The surface this nanobody covers is a helical patch of 7,8-dihydroneopterin aldolase from Gammaproteobacteria, where acidic side chains and an arginine lie beside small nonpolar ones.

Target sequence: MDCVFIEGLEVEAIIGVLDWERTVEQRLLVDLDLGWDNRRPATSGALEDALDYAAVAGVARDCLREGRFHLLETAAEELASVLNERFGVTYRRIVLRKPGAVPGTKSVGVTIVRGGEA

Starting nanobody: QVQLVESGGGLVQPGGSLRLSCAASGFTLRYYDMYWVRQAPGKGPEWLSHMKFFSDKSKYTDSVKGRFTISRDNAKNTLYLQMNSLKPDDTAVYYCVASRGGGTPLDYWGQGTQVTVSS

Modelled complex:
Amino acid sequence: MDCVFIEGLEVEAIIGVLDWERTVEQRLLVDLDLGWDNRRPATSGALEDALDYAAVAGVARDCLREGRFHLLETAAEELASVLNERFGVTYRRIVLRKPGAVPGTKSVGVTIVRGGEA
Amino acid sequence: QVQLVESGGGLVQPGGSLRLSCAASGFTLRYYDMYWVRQAPGKGPEWLSHMKFFSDKSKYTDSVKGRFTISRDNAKNTLYLQMNSLKPDDTAVYYCVASRGGGTPLDYWGQGTQVTVSS
């Protein structure tokens, strides 16, 4: 499946349920793999046929920054929904990581996949 | 299909108040930057206020700051504009606008609702 991807997007966001988490921004790392038929813009040469990955990154950053989510699961689900609605992407693989959030780990996080066809 | 429908306009005396509503269908309102825009007869559009998607923060142009309040009810998929201390200069057609942003900037516009402020 053709994809457009974003790797390692850093976002400072309010995330988590603990009292201190509601007032202190934490660094999130975001990876996105978004299904897109890249043959169409390659053939047409039309910018509007391409998935604008700069715009996608901006929307993803703003969603996580403005959403002030309690759970990574909720953040990932809301991000998947807004990407589908605003960009028309069906297949979405989203990885959200909290580097160093649990002692002794490099990171903890969630992976979701939406719109995958059987 | 995407639709924005404004309501709540009408005739009001100077100093009065109105509350405009904008019902959205076919899309999720909080995923878009939402605006109120007005157009008085013979004038260009004036972008009055907006709320950035997901955010509860709002911004206003100087002409309405302190008098108008934009708000959003995500459960009802509806945008509001509370208009207080209305002046004859506020007479215009008021539009609700959803910005799609993100490199394919197609704005969705409502049909507009007339507000007339007159003695």

Every structure and binding outcome here is a computed prediction, with no affinity measurement behind it. Numbering runs sequentially along each chain, not by an antibody scheme, and mutations are always in the binder.

What do F27->L and Y32->R in CDR1 do together with S55->N in CDR2? F27 grazes target E85, Y32 hydrogen-bonds to E85 and rests against E85 and R86, and S55 hydrogen-bonds to target E66.

Result: Predicted affinity falls relative to the starting design. The mutant has no reliable modelled pose, so contacts cannot explain the loss.

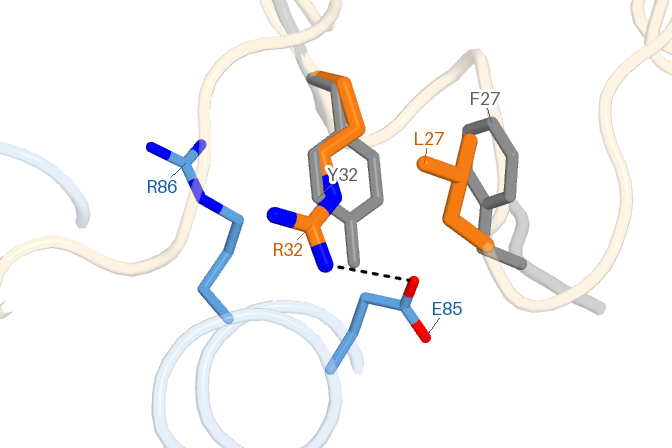
Y32->R and F27->L beside target E85 and R86, with old side chains gray, new ones orange and target residues blue. Here and below, any dashes link polar atoms that lie close in one sampled model; only those that persist from model to model count as bonds in the text.

How does F27->Y fare with T28->V? Both sit by target E85, which F27 brushes and T28 hydrogen-bonds through backbone and side chain.

Result: The mutant comes out behind in the prediction, with its placement uncertain. Valine lacks threonine's hydroxyl, which may contribute, but neither mutation is isolated.

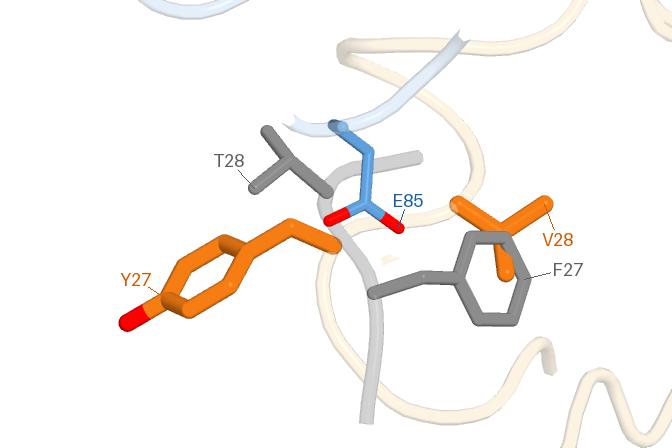
T28->V and F27->Y beside target E85.

What follows from K52->E and F54->G in CDR2? K52 forms a salt bridge with target D62, while F54 lies against target C63, E66, E78 and V82.

Result: A large predicted loss, with no dependable pose. Glutamate probably repels D62, and glycine leaves no side chain for packing.

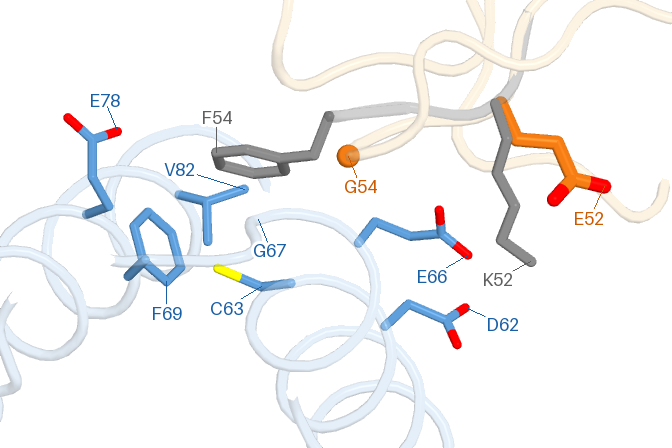
F54->G and K52->E, overlaid on the earlier pose, near target D62, C63, E66, E78 and V82.

What about Y32->F with F54->S? Y32 hydrogen-bonds to target E85, and F54 spans target C63, E66, E78 and V82.

Result: A predicted gain, making this the running best. F32 still rests on target E85 and R86, and S54 touches D62 and hydrogen-bonds to E66 in place of binder S55. Target R86 gains a salt bridge from binder D33 and a backbone hydrogen bond from S99. This rearrangement may explain the gain, which cannot be assigned to either mutation.

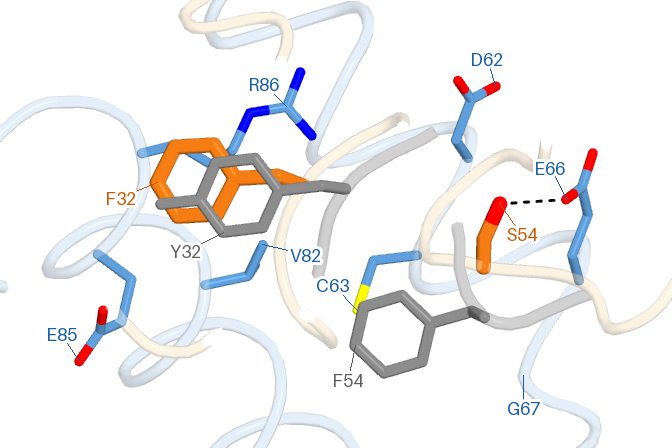
F54->S and Y32->F near target D62, E66, E85 and R86.

What does S54->Y do, replacing the serine that touches target D62 and bonds to E66?

Result: It is predicted to be damaging. Tyrosine reaches target C63 and E66 and hydrogen-bonds to E78, but the serine's bond and binder S99's bond to R86 disappear. A rigid ring may fit this spot poorly.

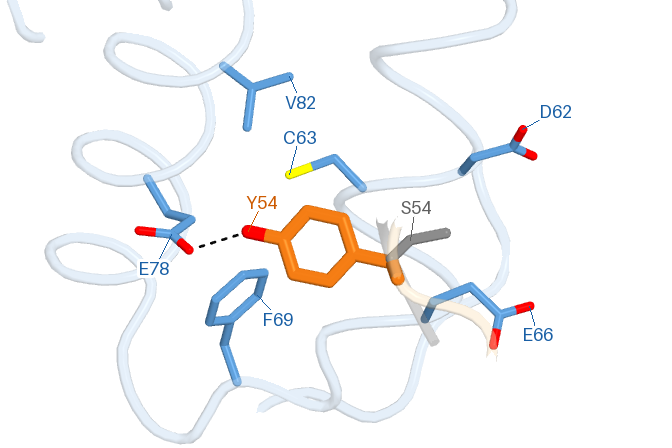
S54->Y among target D62, C63, E66 and E78.

How does F53->Y fare in CDR2, where phenylalanine covers target V59, D62, C63 and V82?

Result: Predicted affinity falls. Tyrosine keeps only C63 and V82, suggesting that this partly nonpolar site does not readily accommodate the hydroxyl.

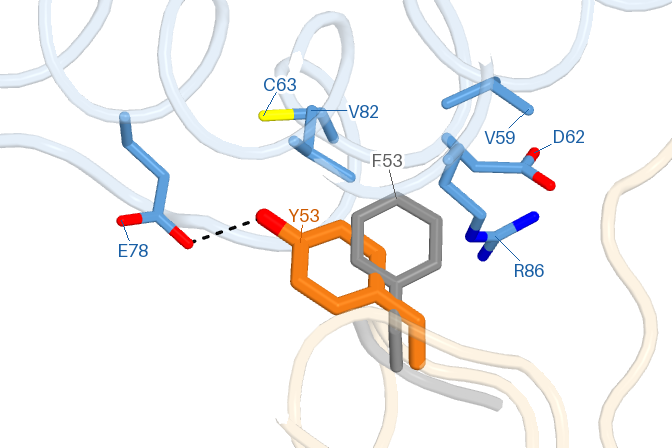
F53->Y among target V59, D62, C63 and V82.

What happens with Y31->F in CDR1 and G102->N in CDR3? Y31 lies on target S81, V82 and E85 and makes a backbone hydrogen bond to R86, while G102 skims target D52.

Result: The pair is predicted to be tolerated, with about the same affinity, and is not carried forward. F31 preserves those contacts and N102 only brushes target D52 and A55, so the tyrosine hydroxyl seems dispensable in this design.

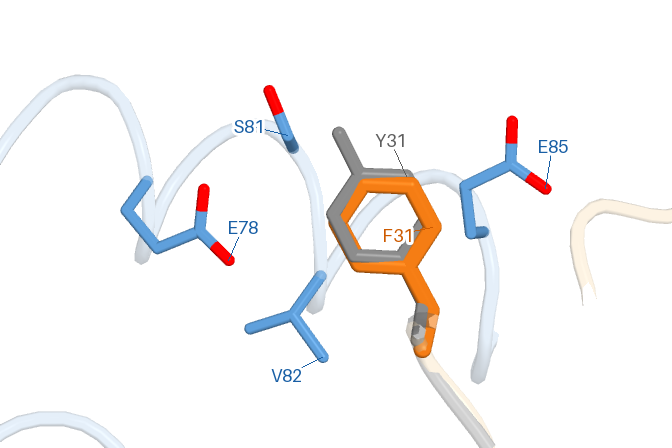
Y31->F beside target E78, S81, V82 and E85.

And F27->W, at a position in only glancing contact with target E85?

Result: This mutant comes out behind in the prediction. Tryptophan touches E85 just as lightly, so the contacts offer no explanation.

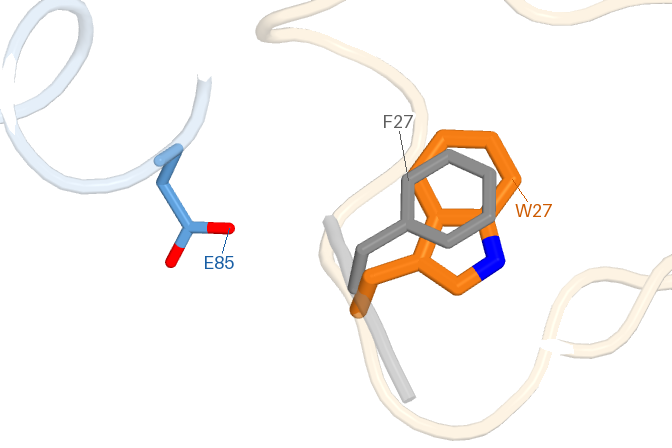
F27->W beside target E85.

What comes of combining Y31->F, S54->R and G101->Y? Y31 rests on target S81, V82 and E85, S54 bonds to target E66, and G101 in CDR3 grazes target A55 and R86.

Result: Predicted affinity falls sharply, and no trustworthy pose emerges. Since Y31->F is tolerated in another mutant, added bulk at 54 or 101 is the likelier cause.

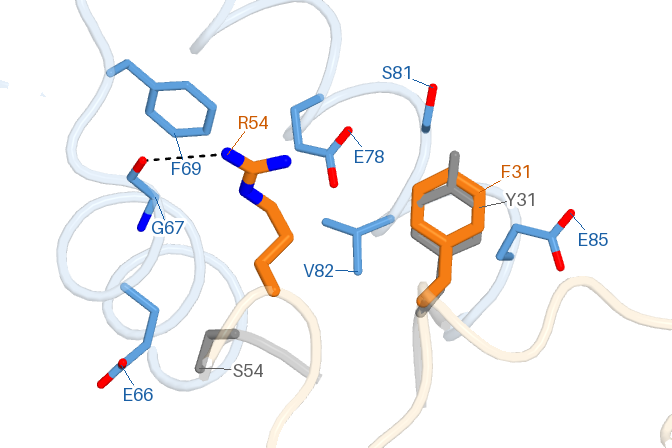
Y31->F and S54->R near target E66, F69, E78, V82 and E85.

What is the effect of D33->T in CDR1, where aspartate forms a salt bridge with target R86?

Result: A large predicted loss, and the binder cannot be placed with confidence. Neutral threonine cannot replace the charge pair, which probably helps anchor the interface.

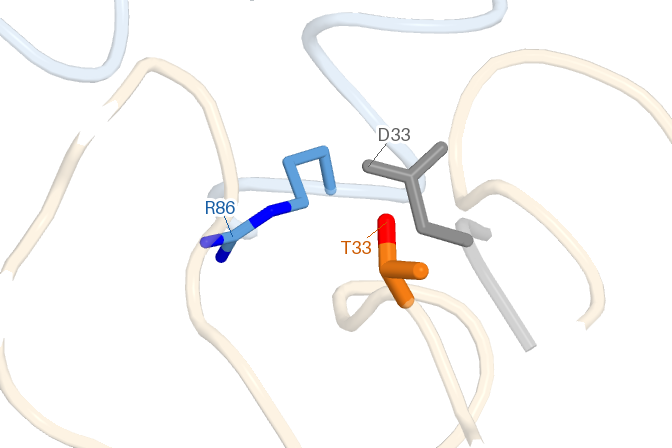
D33->T beside target R86.

How does S54->M compare with the serine that contacts target D62 and hydrogen-bonds to E66?

Result: Predicted affinity rises greatly, and the mutant becomes the running best. Methionine settles against target C63, E66 and F69. Binder Y31 regains a hydrogen bond to E78 and binder K52 now touches E66, although F53 leaves target V82 and S99 loses its bond to R86. A flexible nonpolar chain plausibly fills this site better than serine or a rigid ring.

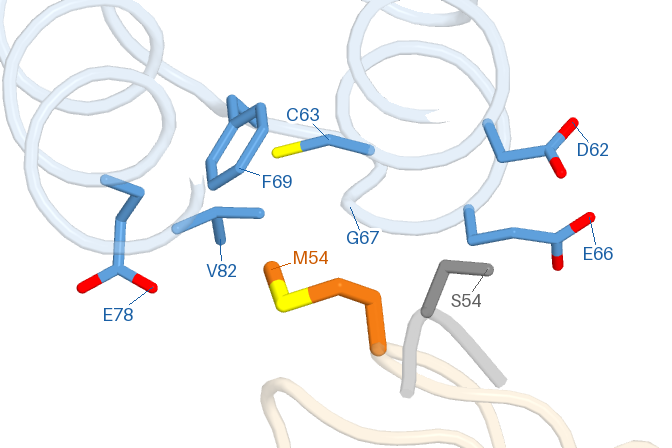
S54->M among target D62, C63, E66 and F69.

What if M54->S accompanies R100->K in CDR3? M54 lies against target C63, E66 and F69, and R100 makes a backbone hydrogen bond to target R86.

Result: The mutant comes out far behind in the prediction. Serine returns to D62 and E66, K100 only skims target R86 and F87, and binder T28 and Y31 lose their bonds to E85 and E78. Removing methionine probably accounts for much of this, though R100->K may contribute.

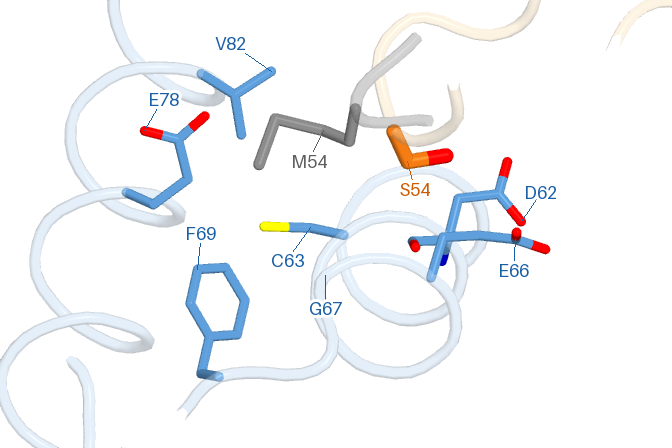
M54->S among target D62, C63, E66 and F69.

What does K52->S do, given that lysine pairs with target D62 and leans on E66?

Result: It is predicted to be severely damaging. Serine hydrogen-bonds to E66, but the salt bridge is gone and binder D33 sits close to the like-charged D62. Binder Y31 also loses target E78, and F53 trades target V59 for V82. The lysine likely offsets negative charge on both partners.

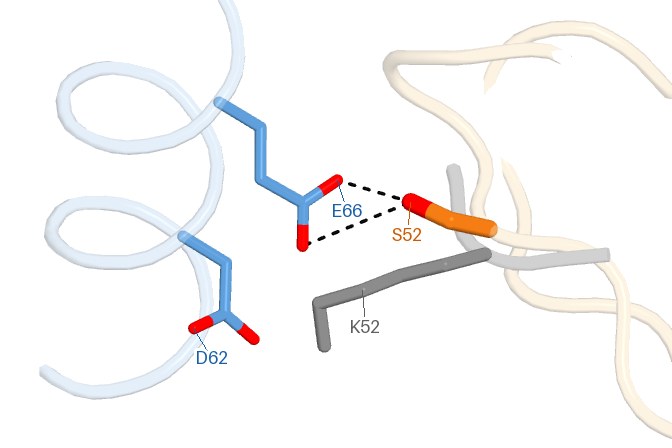
K52->S beside target D62 and E66.

How do F27->K, T28->H and R30->H fare together in CDR1? F27 brushes target E85, T28 hydrogen-bonds to it, and R30 forms a salt bridge with target E78.

Result: A predicted loss. K27 rests against E85 and H28 keeps the hydrogen bonds, but H30 makes no lasting contact. The missing salt bridge is a plausible cause, though it is not tested alone.

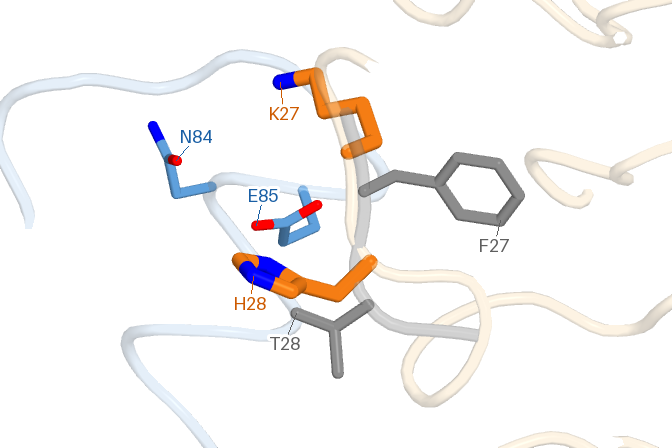
T28->H and F27->K beside target N84 and E85.

What about R100->G, G101->T and G103->Y in CDR3? R100 has a backbone hydrogen bond to target R86, G101 grazes that residue, and G103 has no consistent partner.

Result: The combination is predicted to be advantageous and becomes the running best. G100 loses contact, but T101 hydrogen-bonds to R86 and meets target F87. Y103 lies on target L47, A50 and D52, and binder T104 reaches target E48. The wider footprint probably helps, although the mutations' separate shares are unknown.

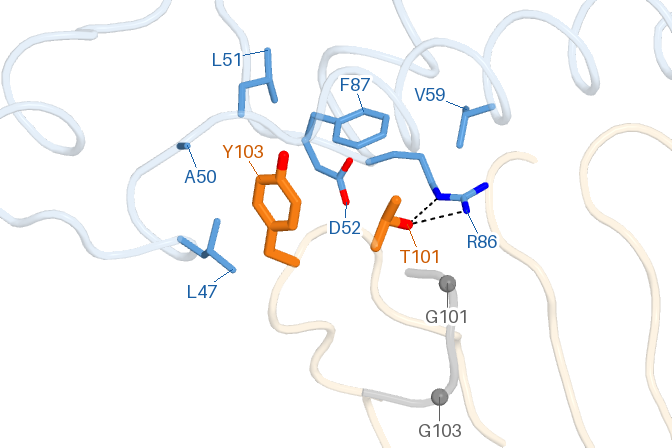
G103->Y and G101->T near target L47, A50, D52, R86 and F87, with the earlier binder overlaid on the mutant's pose.

What does F53->W do where phenylalanine sits on target V59, D62 and C63?

Result: Predicted affinity falls steeply. Tryptophan keeps these partners and adds V82, yet binder M54, K57 and T101 lose their packing against target F69, E66 and F87, respectively. The larger ring may push other parts of the interface out of position.

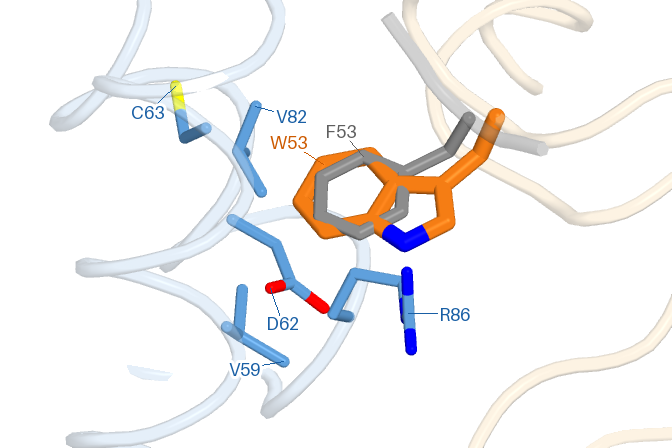
F53->W among target V59, D62, C63, V82 and R86.

The best design overall carries Y32->F, F54->M, R100->G, G101->T and G103->Y. It comes out far ahead of the start in the prediction, with a confidently modelled interface.

Final sequence: QVQLVESGGGLVQPGGSLRLSCAASGFTLRYFDMYWVRQAPGKGPEWLSHMKFMSDKSKYTDSVKGRFTISRDNAKNTLYLQMNSLKPDDTAVYYCVASGTGYTPLDYWGQGTQVTVSS

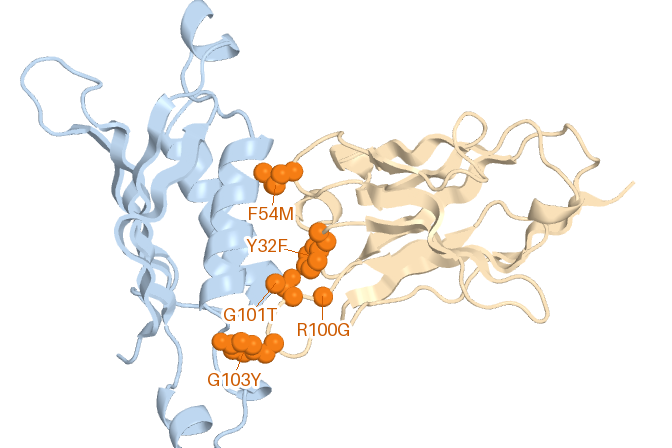
The final complex, with the target pale blue, the binder pale orange and side chains that differ from the start as orange spheres.

Against this target, the predictions favor matched charges around well-fitted nonpolar side chains. Single mutations support a negative D33 facing target R86 and a positive K52 facing target D62, while the case for R30 opposite target E78 is less direct. For packing, they favor phenylalanine at 53, on target V59 and C63, and flexible methionine at 54, reaching target F69.

Binder T28, Y31 and F32 supply hydrogen bonds and aromatic packing along the helix bearing target E85 and R86. In CDR3, glycine at 100, a small polar residue at 101 and tyrosine at 103 are favored as a set, extending the interface toward target L47. The changes to avoid are removing the charge at 33 or 52, enlarging the ring at 27 or 53, and replacing methionine at 54 with serine or tyrosine. An added contact can still bring a predicted loss when others are given up for it.